Designing a minibinder against an LpdD-like protein

A lone arginine reaches from a helix toward a binding site otherwise made of strands and loops, rich in leucines and small polar residues. The site belongs to our target, an LpdD-like chaperone-like domain-containing protein from Desulfobaculum bizertense. All the structures and binding effects described here come from computation, and none has been measured.

Target sequence: MGNESHFCFFSQKEEFSRGNIDISCFSLGADASVLISGGETPHIGALALASPHPSLANPAEVSSTCSVLALPQHREDQLARSIALRLAAAWNCVVSVACGIHIDAASSEEIQEIQMVVERLVTDAERSR

Starting binder, 66 residues: RADFRFPFRDKSGQPMVVTVYDIDVNDPVEVRIARRPLAIIGPIIGDPEVGRRLLRAFDEFVRENQ

A model of the two together, with the target as the first chain:
């Protein structure tokens, strides 16, 4: 399809002990939308939107404002925020992140594994653009 | 700099929270950028009363932290 205003510019998945974690990044003009999903019953637990702007404290740097709508007591809100801020700063554009990684009764080791997989996927996504 | 947090319940009773992180309330550009997506939440969830309460709470938060 020839729709250049939104298209996938990065997609990757990585296996872990309880399944897969997928990332997909879509161009929305100069901005981006990122979907991060995985686990047993993926659905959206958090939405984050990061908007970059020049920093008043350090005018040579780009700062970001981040808003998150989430279910309370879910770690996806902090994950979605972290990813949105990081990618908005790296790409200097508005980034939305929809995050839904759900594992029933996950152990602390499985949570760490998820965090490591997400870190690798986001690092590769950051470098793709 | 401060965080804004607004817990609410949607129409089905599901607890939800809106958080805006690390706002410099004395920077009018940051305040305007942070407020813009908050204005959309009421319409998206189909609850204009929650939307009005959210924006009022944000505006009060900005005033109280300046």
């Amino acid at each position: 399809m020839g729709n250049e205003s939104h298209f996938c510019f990065f997609s990757q998945k990585e296996e872990f002990s309880r399944g897969n974690i997928d990332i997909s990044c879509f161009s929305l003009g100069a901005d981006a939308s990122v979907l991060i999903s995985g686990g047993e019953t993926p659905h959206i637990g958090a939405l984050a939107l990061a908007s970059p702007h020049p920093s008043l404290a350090n005018p040579a740097e780009v700062s970001s404002t981040c808003s998150v709508l989430a279910l309370p007591q879910h770690r996806e809100d902090q994950l979605a925020r972290s990813i949105a801020l990081r990618l908005a700063a790296a790409w200097n554009c508005v980034v939305s992140v929809a995050c839904g990684i759900h594992i029933d009764a996950a152990s602390s080791e499985e949570i760490q594994e998820i965090q490591m997989v997400v870190e690798r996927l986001v690092t590769d996504a950051e470098r793709s653009r | 700099r401060a965080d804004f947090r607004f817990p609410f319940r949607d129409k089905s009773g599901q607890p939800m929270v809106v958080t805006v992180y690390d706002i410099d309330v004395n920077d009018p550009v940051e305040v305007r950028i942070a407020r813009r997506p908050l204005a959309i939440i009421g319409p998206i969830i189909g609850d204009p009363e929650v939307g009005r309460r959210l924006l009022r709470a944000f505006d009060e938060f900005v005033r109280e932290n300046q």

The arginine is the target's R81. At the start, the binder's second strand pairs with a target strand, with V17, T19 and Y21 forming backbone hydrogen bonds to the target's A70, V68 and C66. The binder's F8 and M16 rest on the target's L69, while its first helix lies against the target's L49 and H53. Every mutation below is in the binder.

What happens when the first trial combines V20T, D22L and P37H? The design is predicted to bind far better. In the binder's first helix, P37 touched only the target's L49, whereas histidine packs against L49, A50, C66 and S67 and hydrogen-bonds to S51 and S67. On the second strand, T20 turns simple packing against the target's S67 into a hydrogen bond, and L22 grazes the target's R81. The binder's Y21 gains a hydrogen bond to the target's D77 but loses its backbone bond to C66. Matching polar groups to the serines plausibly helps, though no single mutation can take the credit. All three are carried forward into the best design so far.

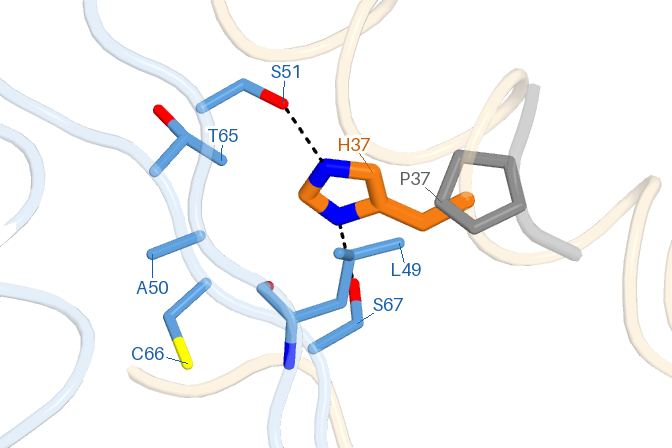
P37H is shown with the target's L49, A50, S51, T65, C66 and S67, with the old side chain gray, the new one orange and target residues blue. Throughout, dashed lines are the polar contacts of just the one model drawn; the text counts only contacts that most of the models share.

How does F8R, on the binder's first strand, affect the interface? The modelled interaction gets much weaker. F8 lay against the target's L69, and with arginine the binder has no reliable placement on the target. A charged group is probably a poor substitute for an oily ring beside leucine. F8 stays.

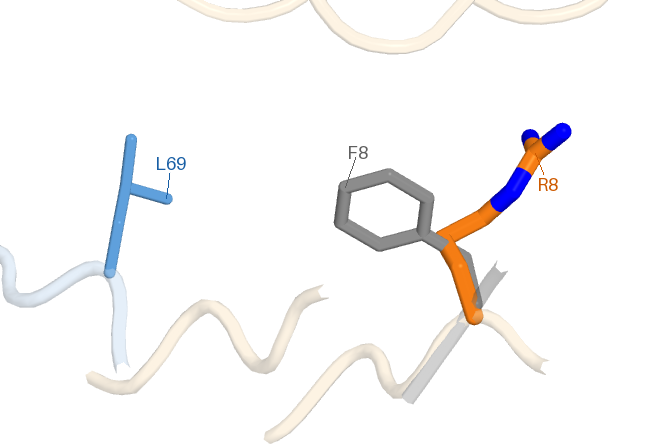
F8R is shown with the target's L69.

What about F8M together with P15V and Y21W? This combination is expected to reduce affinity. M8 only brushes the target's L69, while V15 meets the target's P72 as proline did. W21 lies against the target's V68, D77 and R81 and makes a backbone hydrogen bond with R81, but the tyrosine's bond to D77 is gone. The binder's M16 also leaves the target's L71. Thinner cover over the leucines may be the cost, although the mutations cannot be separated, and none is kept.

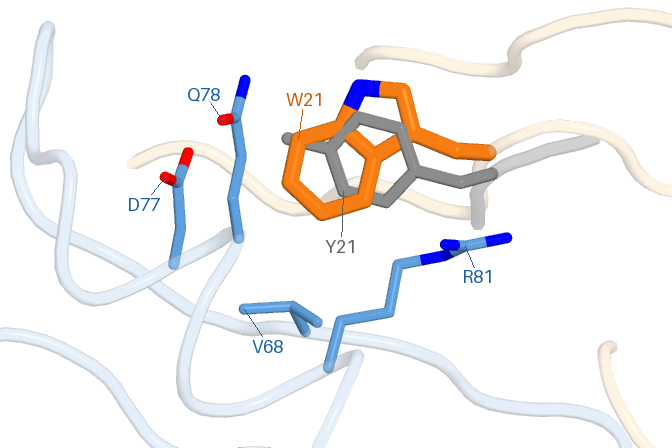
Y21W is shown with the target's V68, D77, Q78 and R81.

Can the second strand take M16Q? The change is predicted to diminish binding sharply. Methionine spanned the target's L69 and L71, but glutamine hardly reaches them, and the binder's P15 and V17 lose their packing on the target's P72 and A70. The two side chains are similar in length, so the likely problem is a polar amide on a hydrophobic patch. M16 remains.

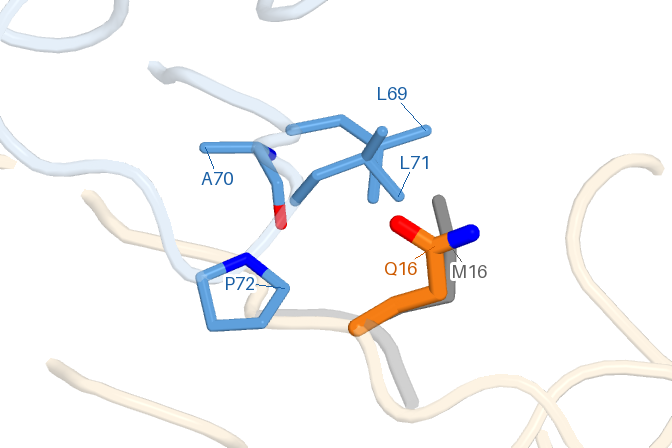
M16Q is shown with the target's L69, A70, L71 and P72.

What does I41A do in the first helix? The design is predicted to bind worse. I41 only skimmed the target's L69, and alanine makes no lasting contact. Even that light touch may help enclose the leucine, or isoleucine may support the binder's own fold. It is retained.

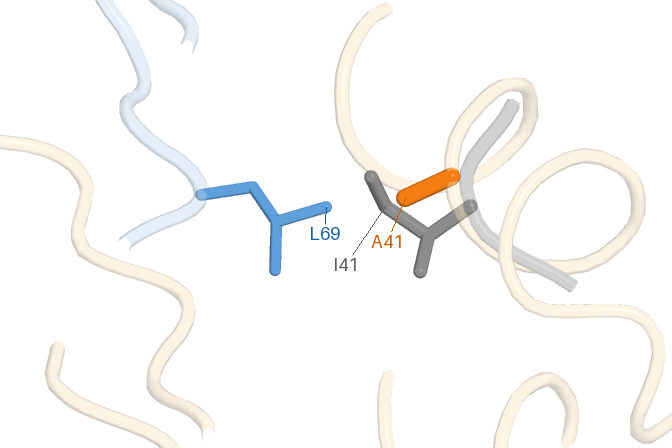
I41A is shown with the target's L69.

How do T19S and L55H fare together? They are expected to enhance affinity. On the second strand, S19 preserves threonine's backbone hydrogen bond with the target's V68. Position 55, in the binder's second helix, has no steady contact with the target before or after. These contacts do not explain the gain or show which mutation supplies it. Both join the best design so far.

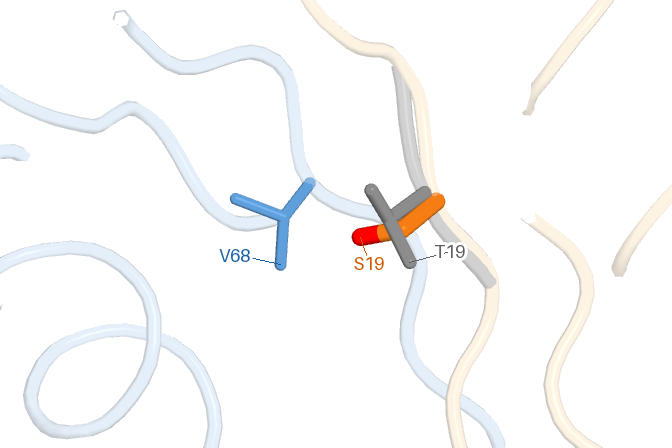
T19S is shown with the target's V68.

What follows from Y21F, which removes a hydroxyl? Predicted binding stays about the same. In the best design so far, Y21 again has its backbone bond to the target's C66 and rests on R81. Phenylalanine does both and also touches the target's V68. The hydroxyl appears dispensable, but with no clear gain the mutation is set aside.

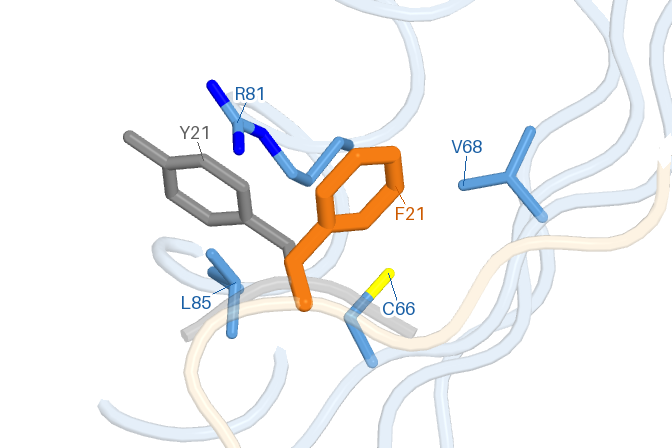
Y21F is shown with the target's C66, V68, R81 and L85.

What if M16L, I33V and H37R arrive at once? The modelled interaction weakens greatly, leaving no trustworthy arrangement of the complex. Previously, M16 covered the target's L69 and L71, I33 met S51, H53 and T65, and H37 bonded to S51 and S67. A long, charged arginine may not fit where the compact histidine ring sat, but the other changes could also contribute. All are dropped.

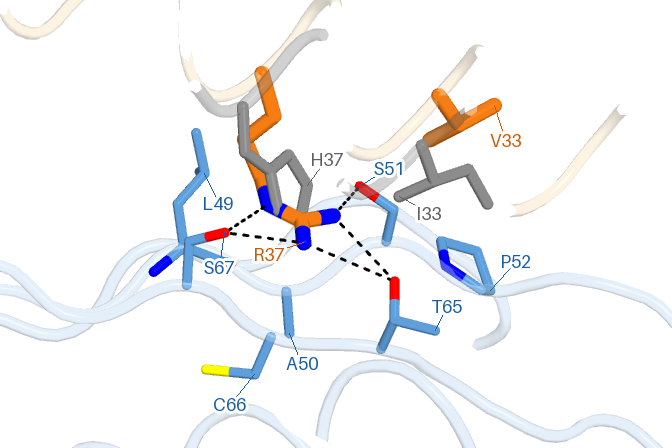
H37R and I33V are shown with the target's L49, A50, S51, P52, T65, C66 and S67.

Does S19V, a residue well suited to strands, change the picture? It is predicted to diminish binding. V19 packs against the target's L69, and the strand pairing shifts: the binder's V18 and T20 now make the backbone bonds to the target's A70 and V68. The binder's F8 and M16 lose L69, and its Q14 loses the target's L71. Valine seems to encourage a different alignment at the expense of the existing packing, so serine stays.

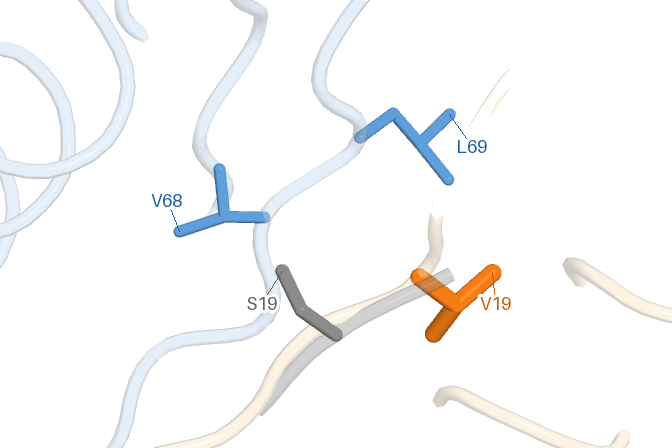
S19V is shown with the target's V68 and L69, with the old binder laid onto the new pose.

What comes of D27N, in a binder loop? Little change in affinity is expected. Asparagine rests on the target's L56 just as aspartate did, which suggests that the negative charge matters little here. The mutation is not adopted.

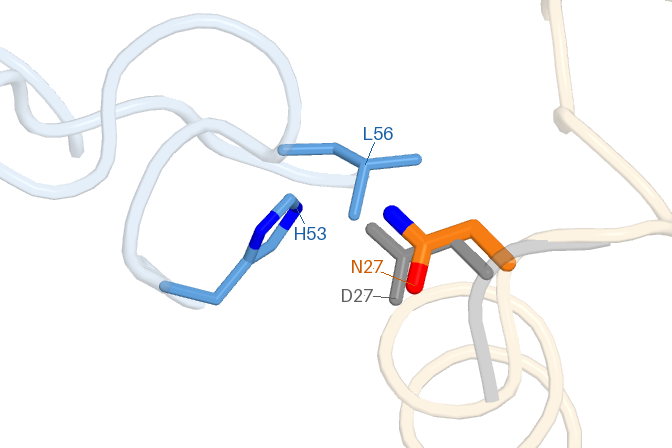
D27N is shown with the target's H53 and L56.

How does the design respond to T20K with E30D? It is predicted to bind about as well as before. K20 gives up threonine's hydrogen bond to the target's S67 and bonds to T65 and the backbone of C66. In the first helix, D30 exchanges packing on the target's H53 for a hydrogen bond to T65. This polar stretch seems to accept more than one bonding pattern, and the extra bonds bring no evident reward. Neither change is kept.

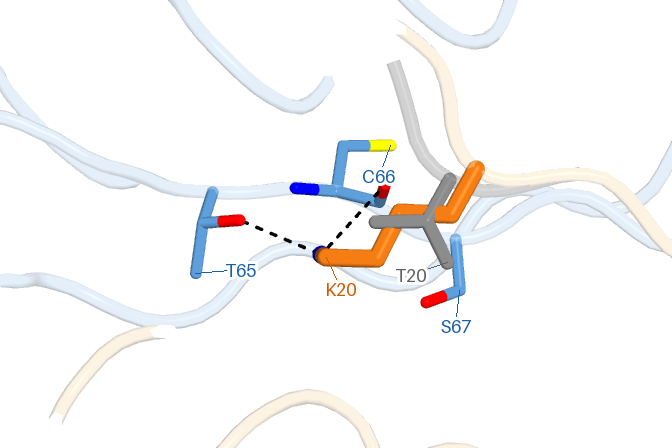
T20K is shown with the target's T65, C66 and S67.

What do I33M, A34G and H37A do to the first helix's hold? They are expected to reduce affinity greatly. M33 keeps the target's S51 and T65 but loses H53, and G34, like alanine, only grazes T65 and S67. A37 barely reaches the target's L49 and S67, and histidine's hydrogen bonds vanish. That is the most visible loss, though glycine may also loosen the helix. The set is discarded.

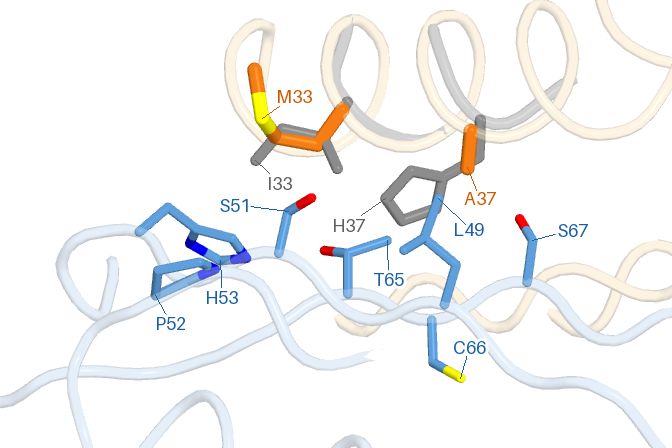
H37A and I33M are shown with the target's L49, S51, P52, H53, T65, C66 and S67.

And if H37 is left alone while D27E, I33V and A34G are introduced? The design is predicted to bind far worse, with no dependable pose. D27 had rested on the target's L56, I33 on S51, H53 and T65, and A34 lightly on T65 and S67. Valine and glycine both favor helices less than the residues they replace, so a less stable helix is one possible cause. None is carried forward.

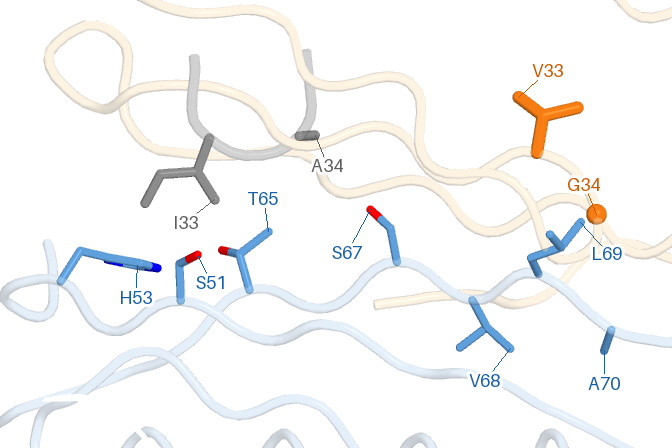
I33V and A34G are shown with the target's S51, H53, T65, S67, V68, L69 and A70, with the variant laid onto the earlier design's pose.

What happens with just I33L and A34G? The modelled interaction gets much weaker, and again the binder finds no convincing position. Leucine suits helices, yet it may fit the target's S51, H53 and T65 differently from isoleucine. Every variant containing A34G has suffered a large predicted loss, which casts suspicion on glycine, although it is never tested alone. The pair is rejected.

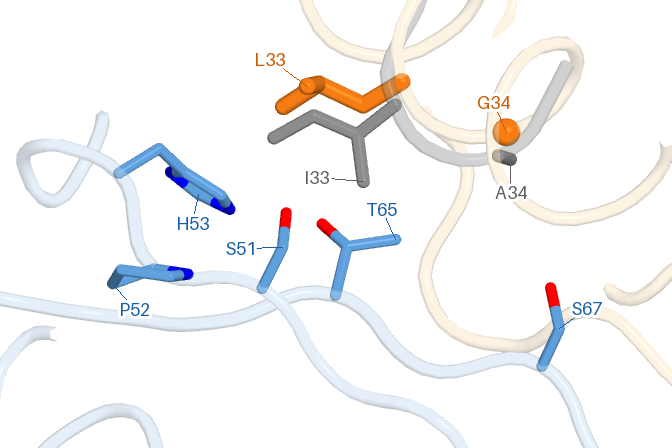
I33L and A34G are shown with the target's S51, P52, H53, T65 and S67.

Where do P15Y and I33S leave the design? Predicted affinity is essentially unchanged. Y15 lies on the target's P72 as proline did. S33 keeps only the target's T65, which the binder's H37 now touches as well. A large hydrophobic residue therefore seems unnecessary at position 33, hinting that the earlier losses owed more to the accompanying mutations. The best design so far stands.

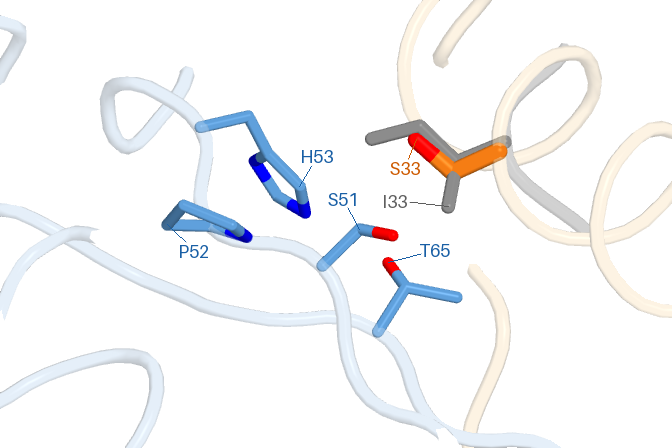
I33S is shown with the target's S51, P52, H53 and T65.

What is the effect of Y21L on the second strand? It is predicted to boost binding. Leucine still packs against the target's R81, though the backbone bond to C66 is lost. The binder's S19 gains a hydrogen bond to R81, and its I40 settles on the target's L49. Leucine may fit the arginine's hydrocarbon stem while letting the charged tip reach serine. Y21L becomes part of the best design so far.

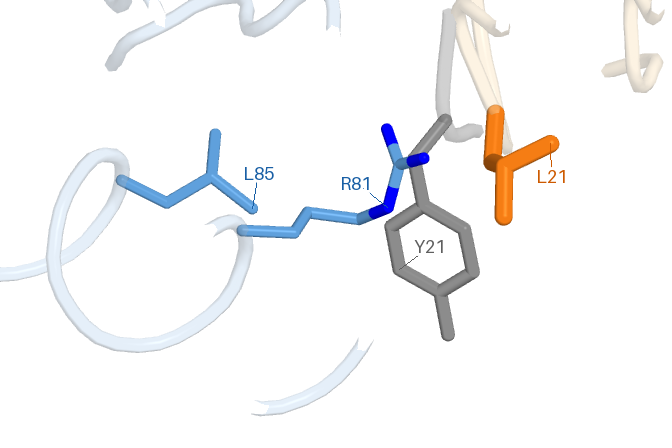
Y21L is shown with the target's R81 and L85.

Do S12A, in a loop, and F58Y, in the second helix, make a difference? The modelled interaction is about as strong as before. Neither position has a lasting contact with the target in either form, consistent with the lack of effect. Both mutations are left out.

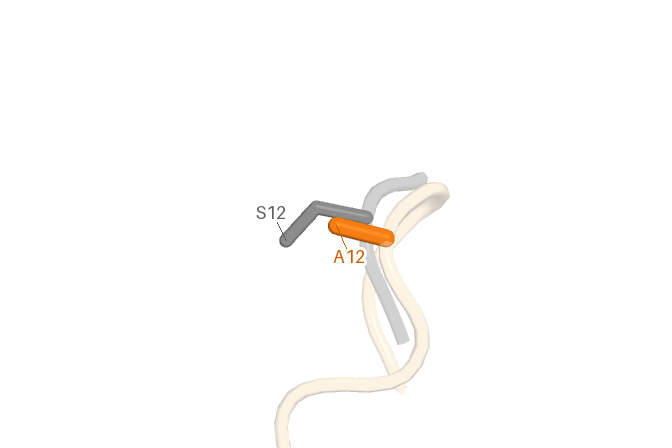
S12A is shown, with no target residue close enough to be drawn.

How about K11R, L21I and V29L? The design is predicted to bind worse. Loop position 11 stays clear of the target, I21 still meets the target's R81, and L29 rests on H53 as valine did, but the binder's I40 loses the target's L49. Isoleucine branches closer to the backbone than leucine and might shift the fit, though the contacts do not identify a cause. None is adopted.

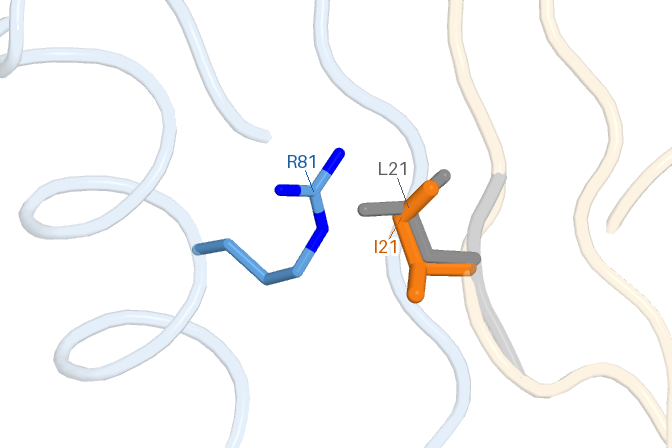
L21I is shown with the target's R81.

The best design overall carries T19S, V20T, Y21L, D22L, P37H and L55H. It is predicted to bind far better than the starting design, and its interface is modelled with confidence.

Final binder: RADFRFPFRDKSGQPMVVSTLLIDVNDPVEVRIARRHLAIIGPIIGDPEVGRRLHRAFDEFVRENQ

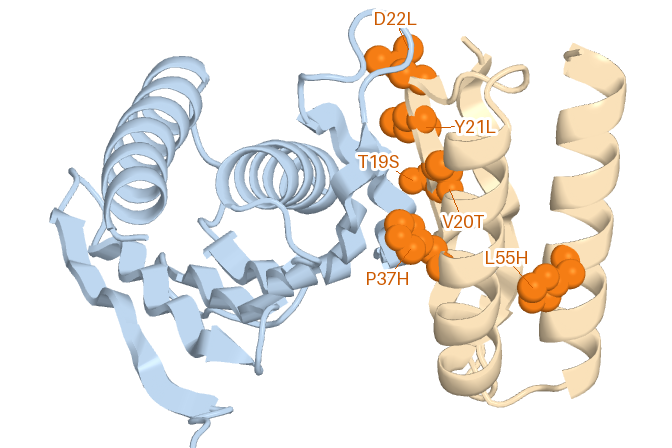
The final complex is shown with the target pale blue, the binder pale orange and the side chains that differ from the start as orange spheres.

For this target, the predictions favor a binder strand paired with the target's V68 and A70, backed by hydrophobic cover for L69 and L71 from the binder's F8, M16 and I41. Beside the target's R81, they favor leucine at binder position 21 and a small, polar serine at 19. Against the target's S51 and S67, they favor hydrogen-bonding partners, with histidine at binder position 37 and threonine at 20, though these were only tested alongside other changes. Binder positions 15, 27, 30 and 33 appear more forgiving.

The predictions argue against arginine at binder position 8, glutamine at 16, alanine at 41 and valine at 19. With less certainty, since the mutations came in groups, they also discourage replacing H37 or putting glycine at position 34 of the helix.